# A minibinder on the edge of a RIO1 kinase sheet

The starting design, a 92-residue minibinder, sat against a β-sheet of its target, a RIO1 family regulatory kinase/ATPase from Actinomycetes. All structures and binding effects here are model predictions, not experimental findings.

Target: LRTGDPGEATLMVAKRYRSPELASFHRSQTYTEGRRTRDSRVGRAIASGSAFGRDAAASQWARSEFDALGALFSAGLAVPYPVQIVGTEVCMEFIGSDDGERLAAGPRLHEMRPRAELAEQWAWELRRFVIDLADLGLAHGDLSPYNVLVDPRTPEQRLVVIDVPQVVDLVANPHAPALLRRDCTNVCTWLRAHQAPEGLVDAEEWYRQAIRRYL

Starting binder: GKLRARHRIVDKDGEEIEEDFTVPDPLGRSSERAYKLAVIREAIRILRRNPSIRLARVSSLFQDPDGSRVRIEADVRVKRSGDLTVFVFHFL

Predicted structure:
Amino acid sequence: LRTGDPGEATLMVAKRYRSPELASFHRSQTYTEGRRTRDSRVGRAIASGSAFGRDAAASQWARSEFDALGALFSAGLAVPYPVQIVGTEVCMEFIGSDDGERLAAGPRLHEMRPRAELAEQWAWELRRFVIDLADLGLAHGDLSPYNVLVDPRTPEQRLVVIDVPQVVDLVANPHAPALLRRDCTNVCTWLRAHQAPEGLVDAEEWYRQAIRRYL
Amino acid sequence: GKLRARHRIVDKDGEEIEEDFTVPDPLGRSSERAYKLAVIREAIRILRRNPSIRLARVSSLFQDPDGSRVRIEADVRVKRSGDLTVFVFHFL
């Protein structure tokens, strides 16, 4: 979180969550399968496609992301700071820049063509993210270069992981180990194709280290 | 513990909105960072209810439990594009 010296901007964004995809709802139920105590009224409303059902799904999606961001940020993981939630709208740290004329989000990782030194830096950052998240009992579940931003506010070009509403519980969710392995594979594959050291971007090694407490 | 505060927004036309609020004492009581975050949160709450305001001066006066007073001020710009609203704060 950057609150800047005098004269530096502090940027926040309000994101309104609209009707999340039905697949996201089904994935959430799958990810929480070990604890099926949820009120089925929400599930029935979403399945109906009604206006109430779409609003309930959007609110649940927004709540999930806000809660996930809070937990991850408090644990020191590189995610946007969550400011507040009201209904279907979440306000959080805006990972981007504003030079007075142009407001722009930081580039997505998938857009980048790093030199070897930066690729190695990013490999360590992503490895730390995956392992630290697993130490909290969680996996991202959809980690990829498309949901990672390069923070333009610092010369170090550090990474910030976005879109975390689908984090999964490694203890309670029987699908979580497979999703964790997929997370590792997705980012290691990209890193290997983009000049990261081969010895560092071993997806199975990342997976084994991350899952070590659950074996 | 809670921090009591009075928040004031003055838009470009001189129109004022003033609201009292309280916040839980968050990370690092009395830290400048905690005060800035409280100002941001309350400013965004008010600006979302008043979408015609695109440029304003915001100010919060906090009273710590020990009786000391802290004033945090910022200029805020609001930029909208589609479903995104971005708030740009410059603290004074």
């Amino acid at each position: 979180l950057r609150t800047g010296d005098p004269g530096e901007a502090t940027l926040m964004v309000a994101k309104r969550y609209r009707s999340p995809e039905l697949a996201s709802f089904h994935r959430s139920q799958t990810y929480t399968e070990g604890r099926r105590t949820r009120d089925s009224r929400v599930g029935r409303a979403i399945a109906s496609g009604s206006a109430f059902g779409r609003d309930a799904a959007a609110s649940q999606w927004a709540r999930s992301e806000f809660d996930a961001l809070g937990a991850l940020f408090s644990a020191g993981l590189a995610v946007p700071y969550p400011v507040q939630i009201v209904g279907t709208e979440v306000c959080m740290e805006f990972i981007g820049s504003d030079d007075g004329e142009r407001l722009a989000a930081g580039p997505r990782l998938h857009e980048m063509r790093p030199r070897a030194e930066l690729a190695e830096q990013w490999a360590w950052e992503l490895r730390r993210f995956v392992i630290d998240l697993a130490d909290l009992g969680l996996a991202h579940g959809d980690l990829s270069p498309y949901n990672v931003l390069v923070d333009p506010r610092t010369p170090e070009q550090r990474l910030v992981v976005i879109d975390v509403p689908q984090v999964v519980d490694l203890v309670a969710n029987p699908h979580a180990p497979a999703l964790l392995r997929r997370d590792c594979t997705n980012v290691c594959t990209w890193l290997r194709a983009h000049q990261a050291p081969e010895g560092l971007v071993d997806a199975e090694e990342w997976y084994r280290q991350a899952i070590r407490r659950y074996l | 513990g809670k921090l009591r505060a009075r928040h004031r927004i003055v838009d470009k036309d001189g129109e004022e909105i003033e609201e009292d609020f309280t916040v839980p004492d968050p990370l690092g009581r009395s830290s400048e960072r905690a005060y800035k975050l409280a100002v941001i949160r309350e400013a965004i709450r008010i600006l979302r209810r008043n979408p015609s305001i695109r440029l304003a001066r915001v100010s919060s006066l906090f009273q710590d439990p020990d009786g000391s007073r802290v004033r945090i001020e910022a200029d805020v710009r609001v930029k909208r594009s589609g479903d995104l609203t971005v708030f740009v704060f410059h603290f004074l």

The binder's fifth strand paired with the target backbone at Thr10, Met12 and Ala14. Its first helix lay across target Met12, Tyr81 and Val83, while its fourth strand reached target Asp98. Each step made replacements in the running best, initially this design.

## The strands and the helix beside them

The first step tried Lys79 to Phe, Asp83 to Trp and Phe89 to Lys. Lys79 and Asp83 had formed salt bridges with target Asp98 and Arg18, and Phe89 had paired with target Thr10. Binding dropped sharply, per model. No reliable pose emerged, so contacts could not explain why.

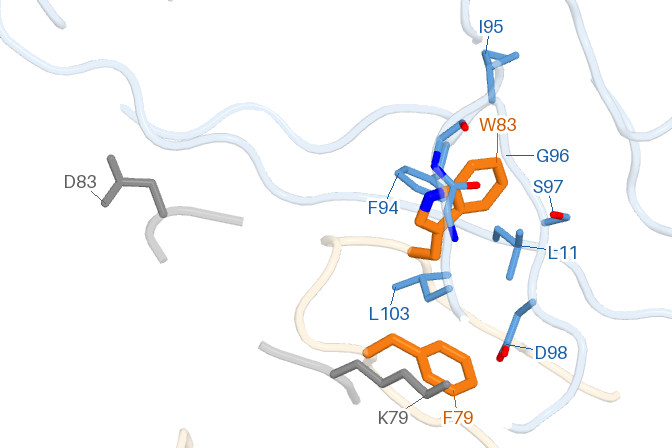
Asp83 to Trp and Lys79 to Phe, overlaid on the earlier pose, with old side chains gray, new ones orange, and target residues including Phe94, Asp98 and Leu103 blue. Each close-up shows one of several predicted models, with close polar atoms joined by dashes; the description keeps to bonds found in a majority of the models.

Next came Arg41 to Leu and Lys79 to Arg. Arg41 had hydrogen-bonded to target Tyr81 and Val83, and Lys79 had touched target Asp98 and Leu103. Predicted affinity was lower than the running best's. Arg79 kept the lysine's contacts, but Leu41 only rested on Val83, suggesting that the lost hydrogen bonds mattered.

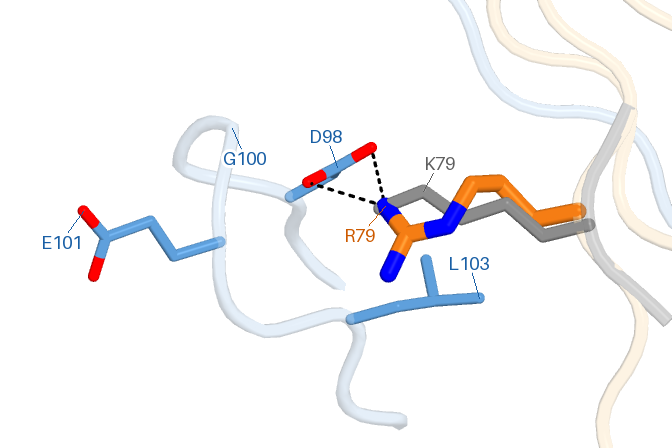
Lys79 to Arg, near target Asp98 and Leu103.

Arg48 to His, Asp83 to Ile and Phe87 to Leu altered partners of target Glu89, Arg18 and Met12, respectively. The binder was expected to bind far less tightly. All stayed in contact, but the salt bridges to Glu89 and Arg18 disappeared, a plausible cost.

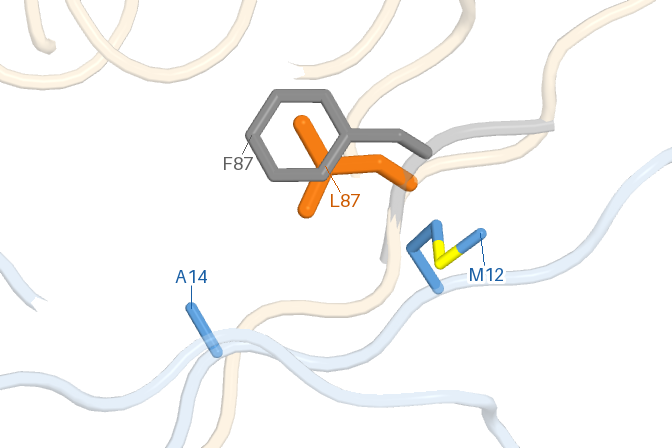
Phe87 to Leu, near target Met12 and Ala14.

Leu37 to Phe and Ile40 to His changed helix residues lying against target Leu1, Tyr81 and Met12. The variant showed much weaker computed binding. His40 gained a hydrogen bond to target Thr10, but Phe37 left Leu1 and binder Arg41 lost hydrogen bonds. The rings may have unseated the helix.

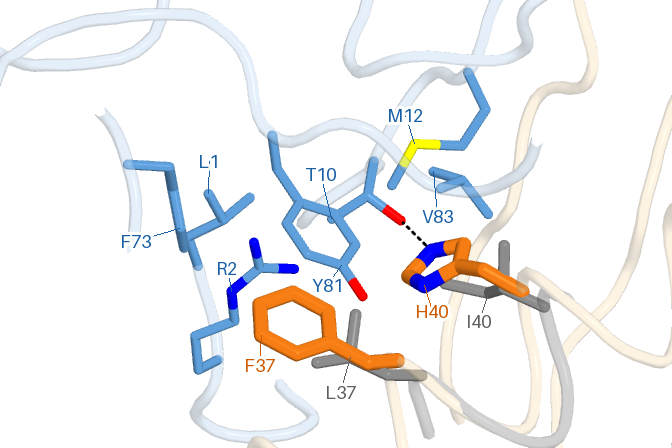
Leu37 to Phe and Ile40 to His, near target Leu1, Thr10, Met12 and Tyr81.

Leu84 to Phe and Phe87 to Val were tried where the leucine touched target Val13 and Lys15 and the phenylalanine covered target Met12. Modelled binding fell steeply. Side-chain contact with Lys15 and Met12 vanished although Val87 stayed paired, so backbone pairing alone was probably insufficient.

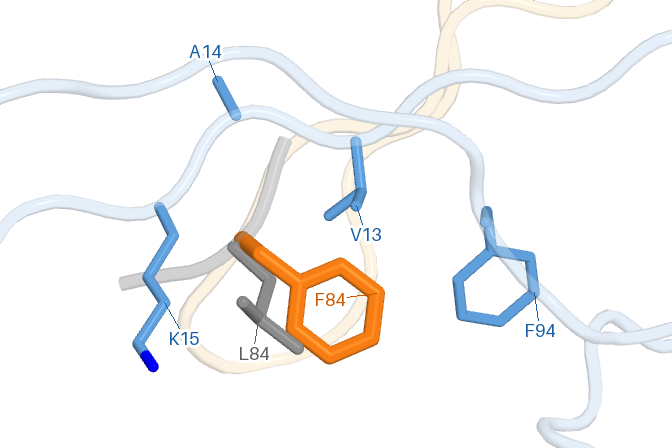
Leu84 to Phe, near target Val13, Lys15 and Phe94.

## The target's N-terminal loop and the Asp98 region

The next step combined Lys36 to Arg, Glu42 to Gln and His90 to Arg. Lys36 had bonded to the backbone of target Gly4, His90 had touched target Ala9, and Glu42 had no consistent partner. Predicted affinity was higher, and this became the running best. Arg36 bonded to the target backbone at Thr3 and Gly4. Arg90 reached the backbone of target Gly7 and took over the Asp98 salt bridge from binder Lys79. Gln42 stayed clear, so the arginines, with their long reach and multiple hydrogen-bond donors, were the likelier contributors.

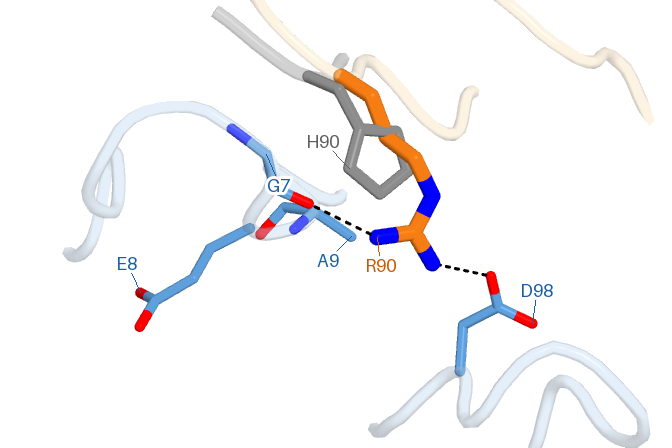
His90 to Arg, near target Gly7, Ala9 and Asp98.

Asp83 to Ser, Val88 to Ala and Phe91 to Leu followed. On the target, Asp83 had met Arg16 and Arg18, Val88 had touched Leu11, Asp98 and Leu103, and Phe91 had paired with Gly7. The binder was expected to hold far less tightly. Without a dependable pose, the cause remained unclear.

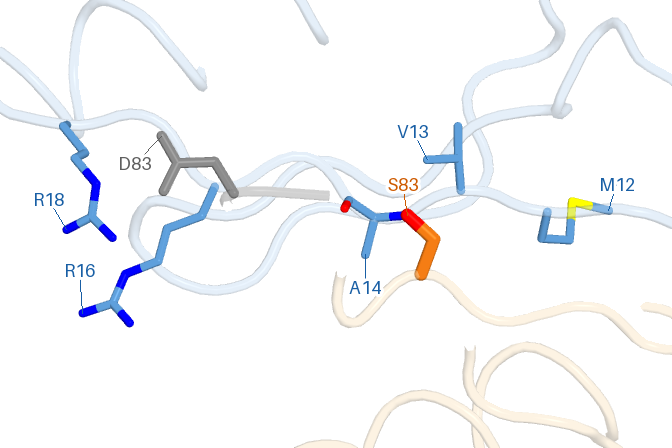
Asp83 to Ser, overlaid on the earlier pose, near target Arg16 and Arg18.

Lys79 to Val and Thr85 to Ser changed a residue now touching only target Leu103 and another paired with target Ala14. The variant showed stronger computed binding and became the running best. Both contacts persisted, leaving the gain unexplained. Perhaps valine, which favors strands, suited a position whose charge no longer had a partner.

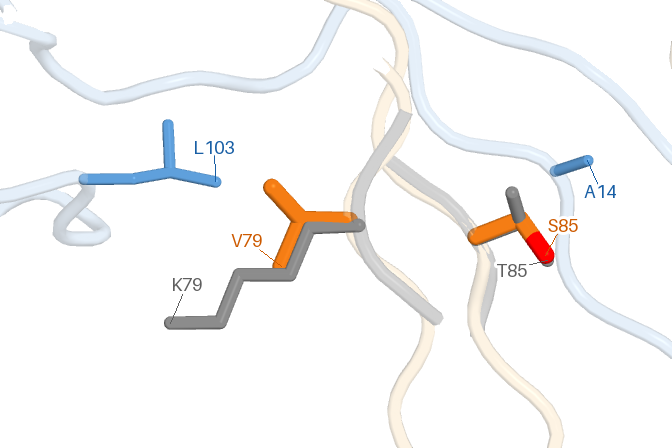
Thr85 to Ser and Lys79 to Val, near target Ala14 and Leu103.

Arg77 to Gln and Phe89 to Leu were tried at a salt bridge to target Asp98 and a backbone pairing with target Thr10. Binding dropped, per model. Leu89 stayed paired and reached target Met12, but neutral Gln77 let go of Asp98, which probably outweighed the added packing.

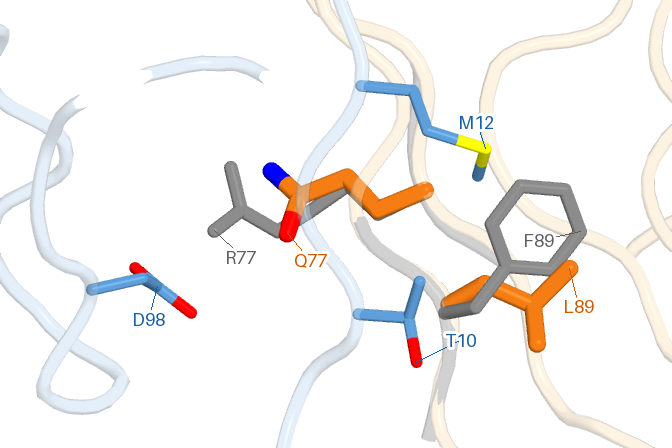
Phe89 to Leu and Arg77 to Gln, near target Thr10, Met12 and Asp98.

## Both faces of the paired strand and their surroundings

Arg33 to Asp came with Val86 to Ala. Arg33 had touched target Leu1 and Thr3, and binder Val86 had nestled among target Val13, Phe94 and Leu103. Predicted affinity was about the same, and the running best stood. Asp33 hydrogen-bonded to Thr3 while Ala86 only grazed its neighbors, suggesting tolerance at both positions, unless opposing effects cancelled.

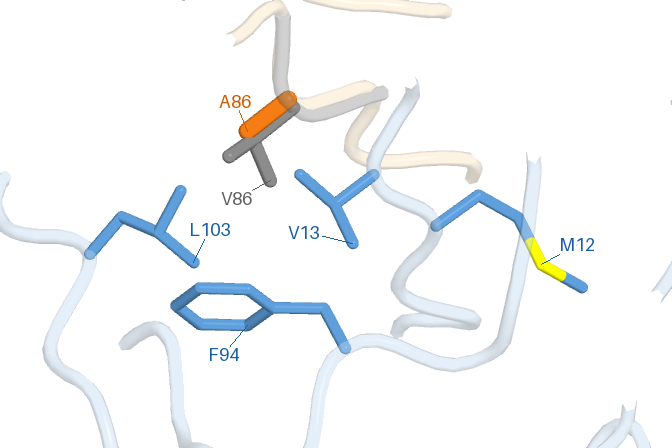
Val86 to Ala, near target Val13, Phe94 and Leu103.

Arg33 to Leu, Asp83 to Ser and Phe87 to Met changed residues facing, in turn, the target's N-terminus, its Arg16 and Arg18, and its Met12. The binder was expected to bind less tightly. Leu33 kept its packing and Met87 spread further along the target strand, but Ser83 retained only a backbone bond. Losing the salt bridges to both arginines likely contributed.

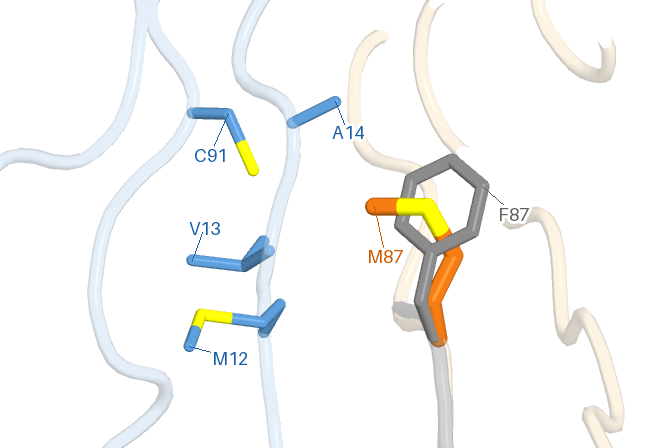
Phe87 to Met, near target Met12, Val13 and Ala14.

Arg77 to Tyr and Val86 to Leu revisited the bridge to target Asp98 and the hydrophobic patch around target Phe94. Computed binding was much weaker. Tyr77 scarcely reached Asp98, and although Leu86 held the patch, binder Val79 and Leu84 lost contacts with it. Crowding may have compounded the loss of charge.

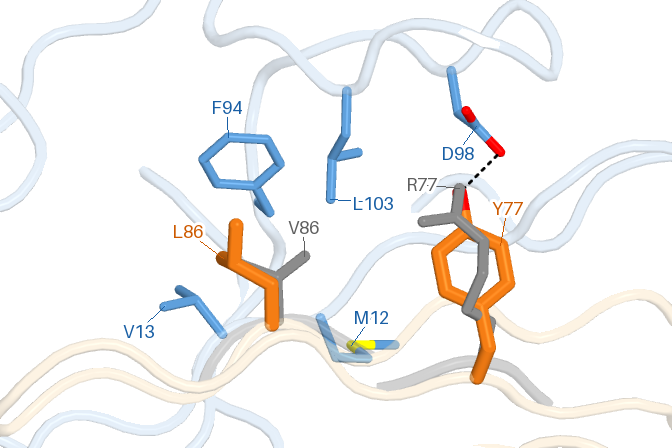
Val86 to Leu and Arg77 to Tyr, near target Val13, Phe94, Asp98 and Leu103.

Arg36 to Glu, Asp83 to Leu and Phe91 to Ser were tried together. Arg36 and Phe91 had bonded to the target's N-terminal loop, and Asp83 to target Arg16 and Arg18. Modelled binding fell. Glu36 and Ser91 disengaged, and Leu83 touched the arginines without balancing their charge. Any of these could have been responsible.

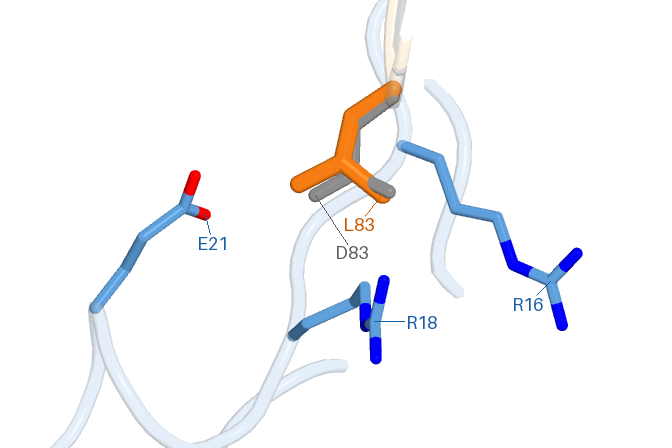
Asp83 to Leu, near target Arg16 and Arg18.

## Around target Met12

Arg36 to Lys and Ile40 to Phe changed residues that bonded to target Thr3 and Gly4 and leaned on target Met12, respectively. Predicted affinity was lower. Phe40 made broader contact, adding target Leu1 and Thr10, but Lys36 merely touched Thr3. Since lysine had bonded to Gly4 in the starting design, the bulky ring may have shifted the helix.

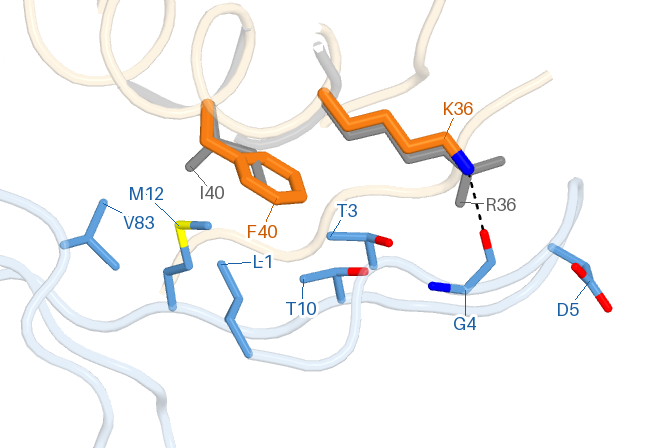
Ile40 to Phe and Arg36 to Lys, near target Leu1, Thr3, Gly4, Thr10 and Met12.

Phe87 to Val and Phe91 to Pro altered residues paired with target Met12 and Gly7. The binder was expected to hold less tightly. Val87 kept both pairing and packing this time, but Pro91 lost the Gly7 bond. Proline lacks an amide hydrogen and may have frayed the strand's end.

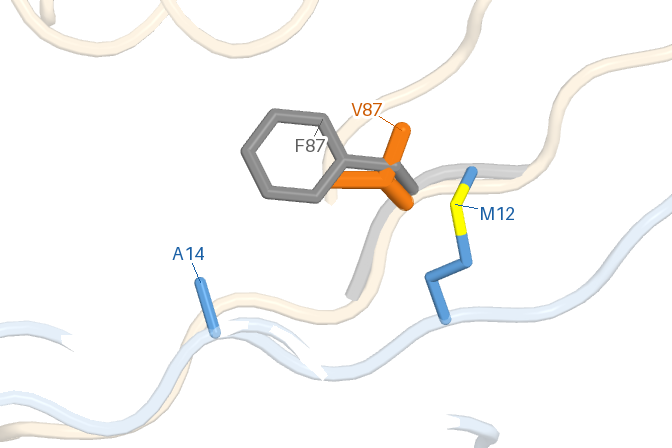
Phe87 to Val, near target Met12 and Ala14.

Arg45 to Ala and Phe87 to Tyr changed a hydrogen-bond partner of target Gln84 and the ring over target Met12. Computed binding was roughly on par with the running best, which was retained. Ala45 hardly reached Gln84, and Tyr87 kept only its backbone pairing, so neither lost contact appeared essential.

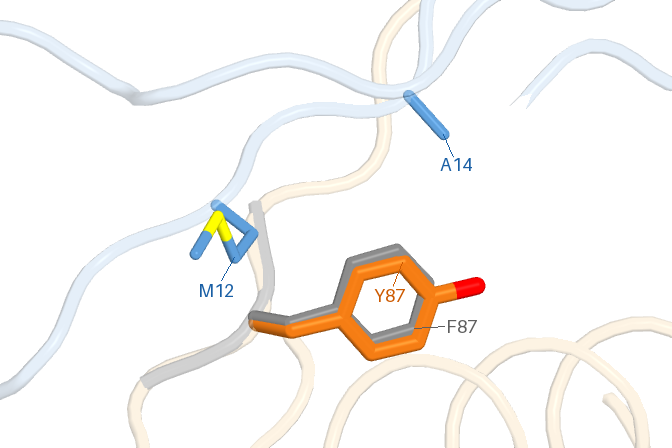
Phe87 to Tyr, near target Met12 and Ala14.

## The whole interface

The best design overall came from the eighth step and carried Lys36 to Arg, Glu42 to Gln, Lys79 to Val, Thr85 to Ser and His90 to Arg. It had a confidently modelled interface and was predicted to bind more tightly than the start.

Final binder: GKLRARHRIVDKDGEEIEEDFTVPDPLGRSSERAYRLAVIRQAIRILRRNPSIRLARVSSLFQDPDGSRVRIEADVRVVRSGDLSVFVFRFL

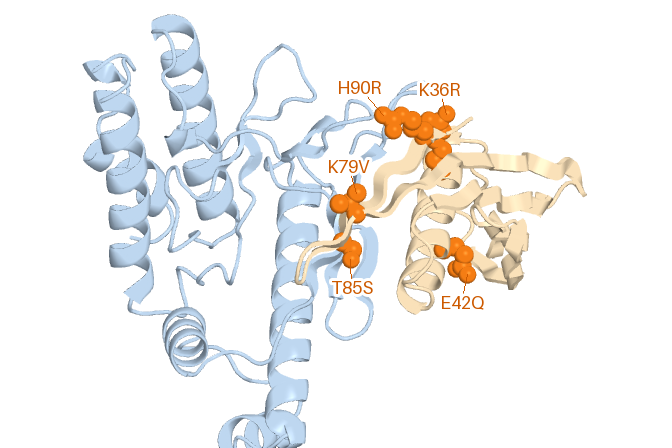
The final complex, with the target pale blue, the binder pale orange and side chains that differ from the start as orange spheres.

The predictions favored a binder strand paired along the target from Gly7 to Arg16 and flanked by complementary charges: Asp83 facing target Arg16 and Arg18, and Arg77 and Arg90 facing target Asp98. On the binder's strands they favored modest hydrophobic side chains at 79, 84, 86 and 88, and an aromatic ring at 87, though contacts did not fully explain that preference. On its helix they favored hydrogen-bonding arginines at 36 and 41 around aliphatic Leu37 and Ile40, while positions 33 and 45 looked more forgiving.

They argued against removing the charge at binder position 77 or 83, putting rings at 37 or 40, enlarging 86, or disturbing the pairing at 91. Because every step combined replacements, each of these preferences remained an inference.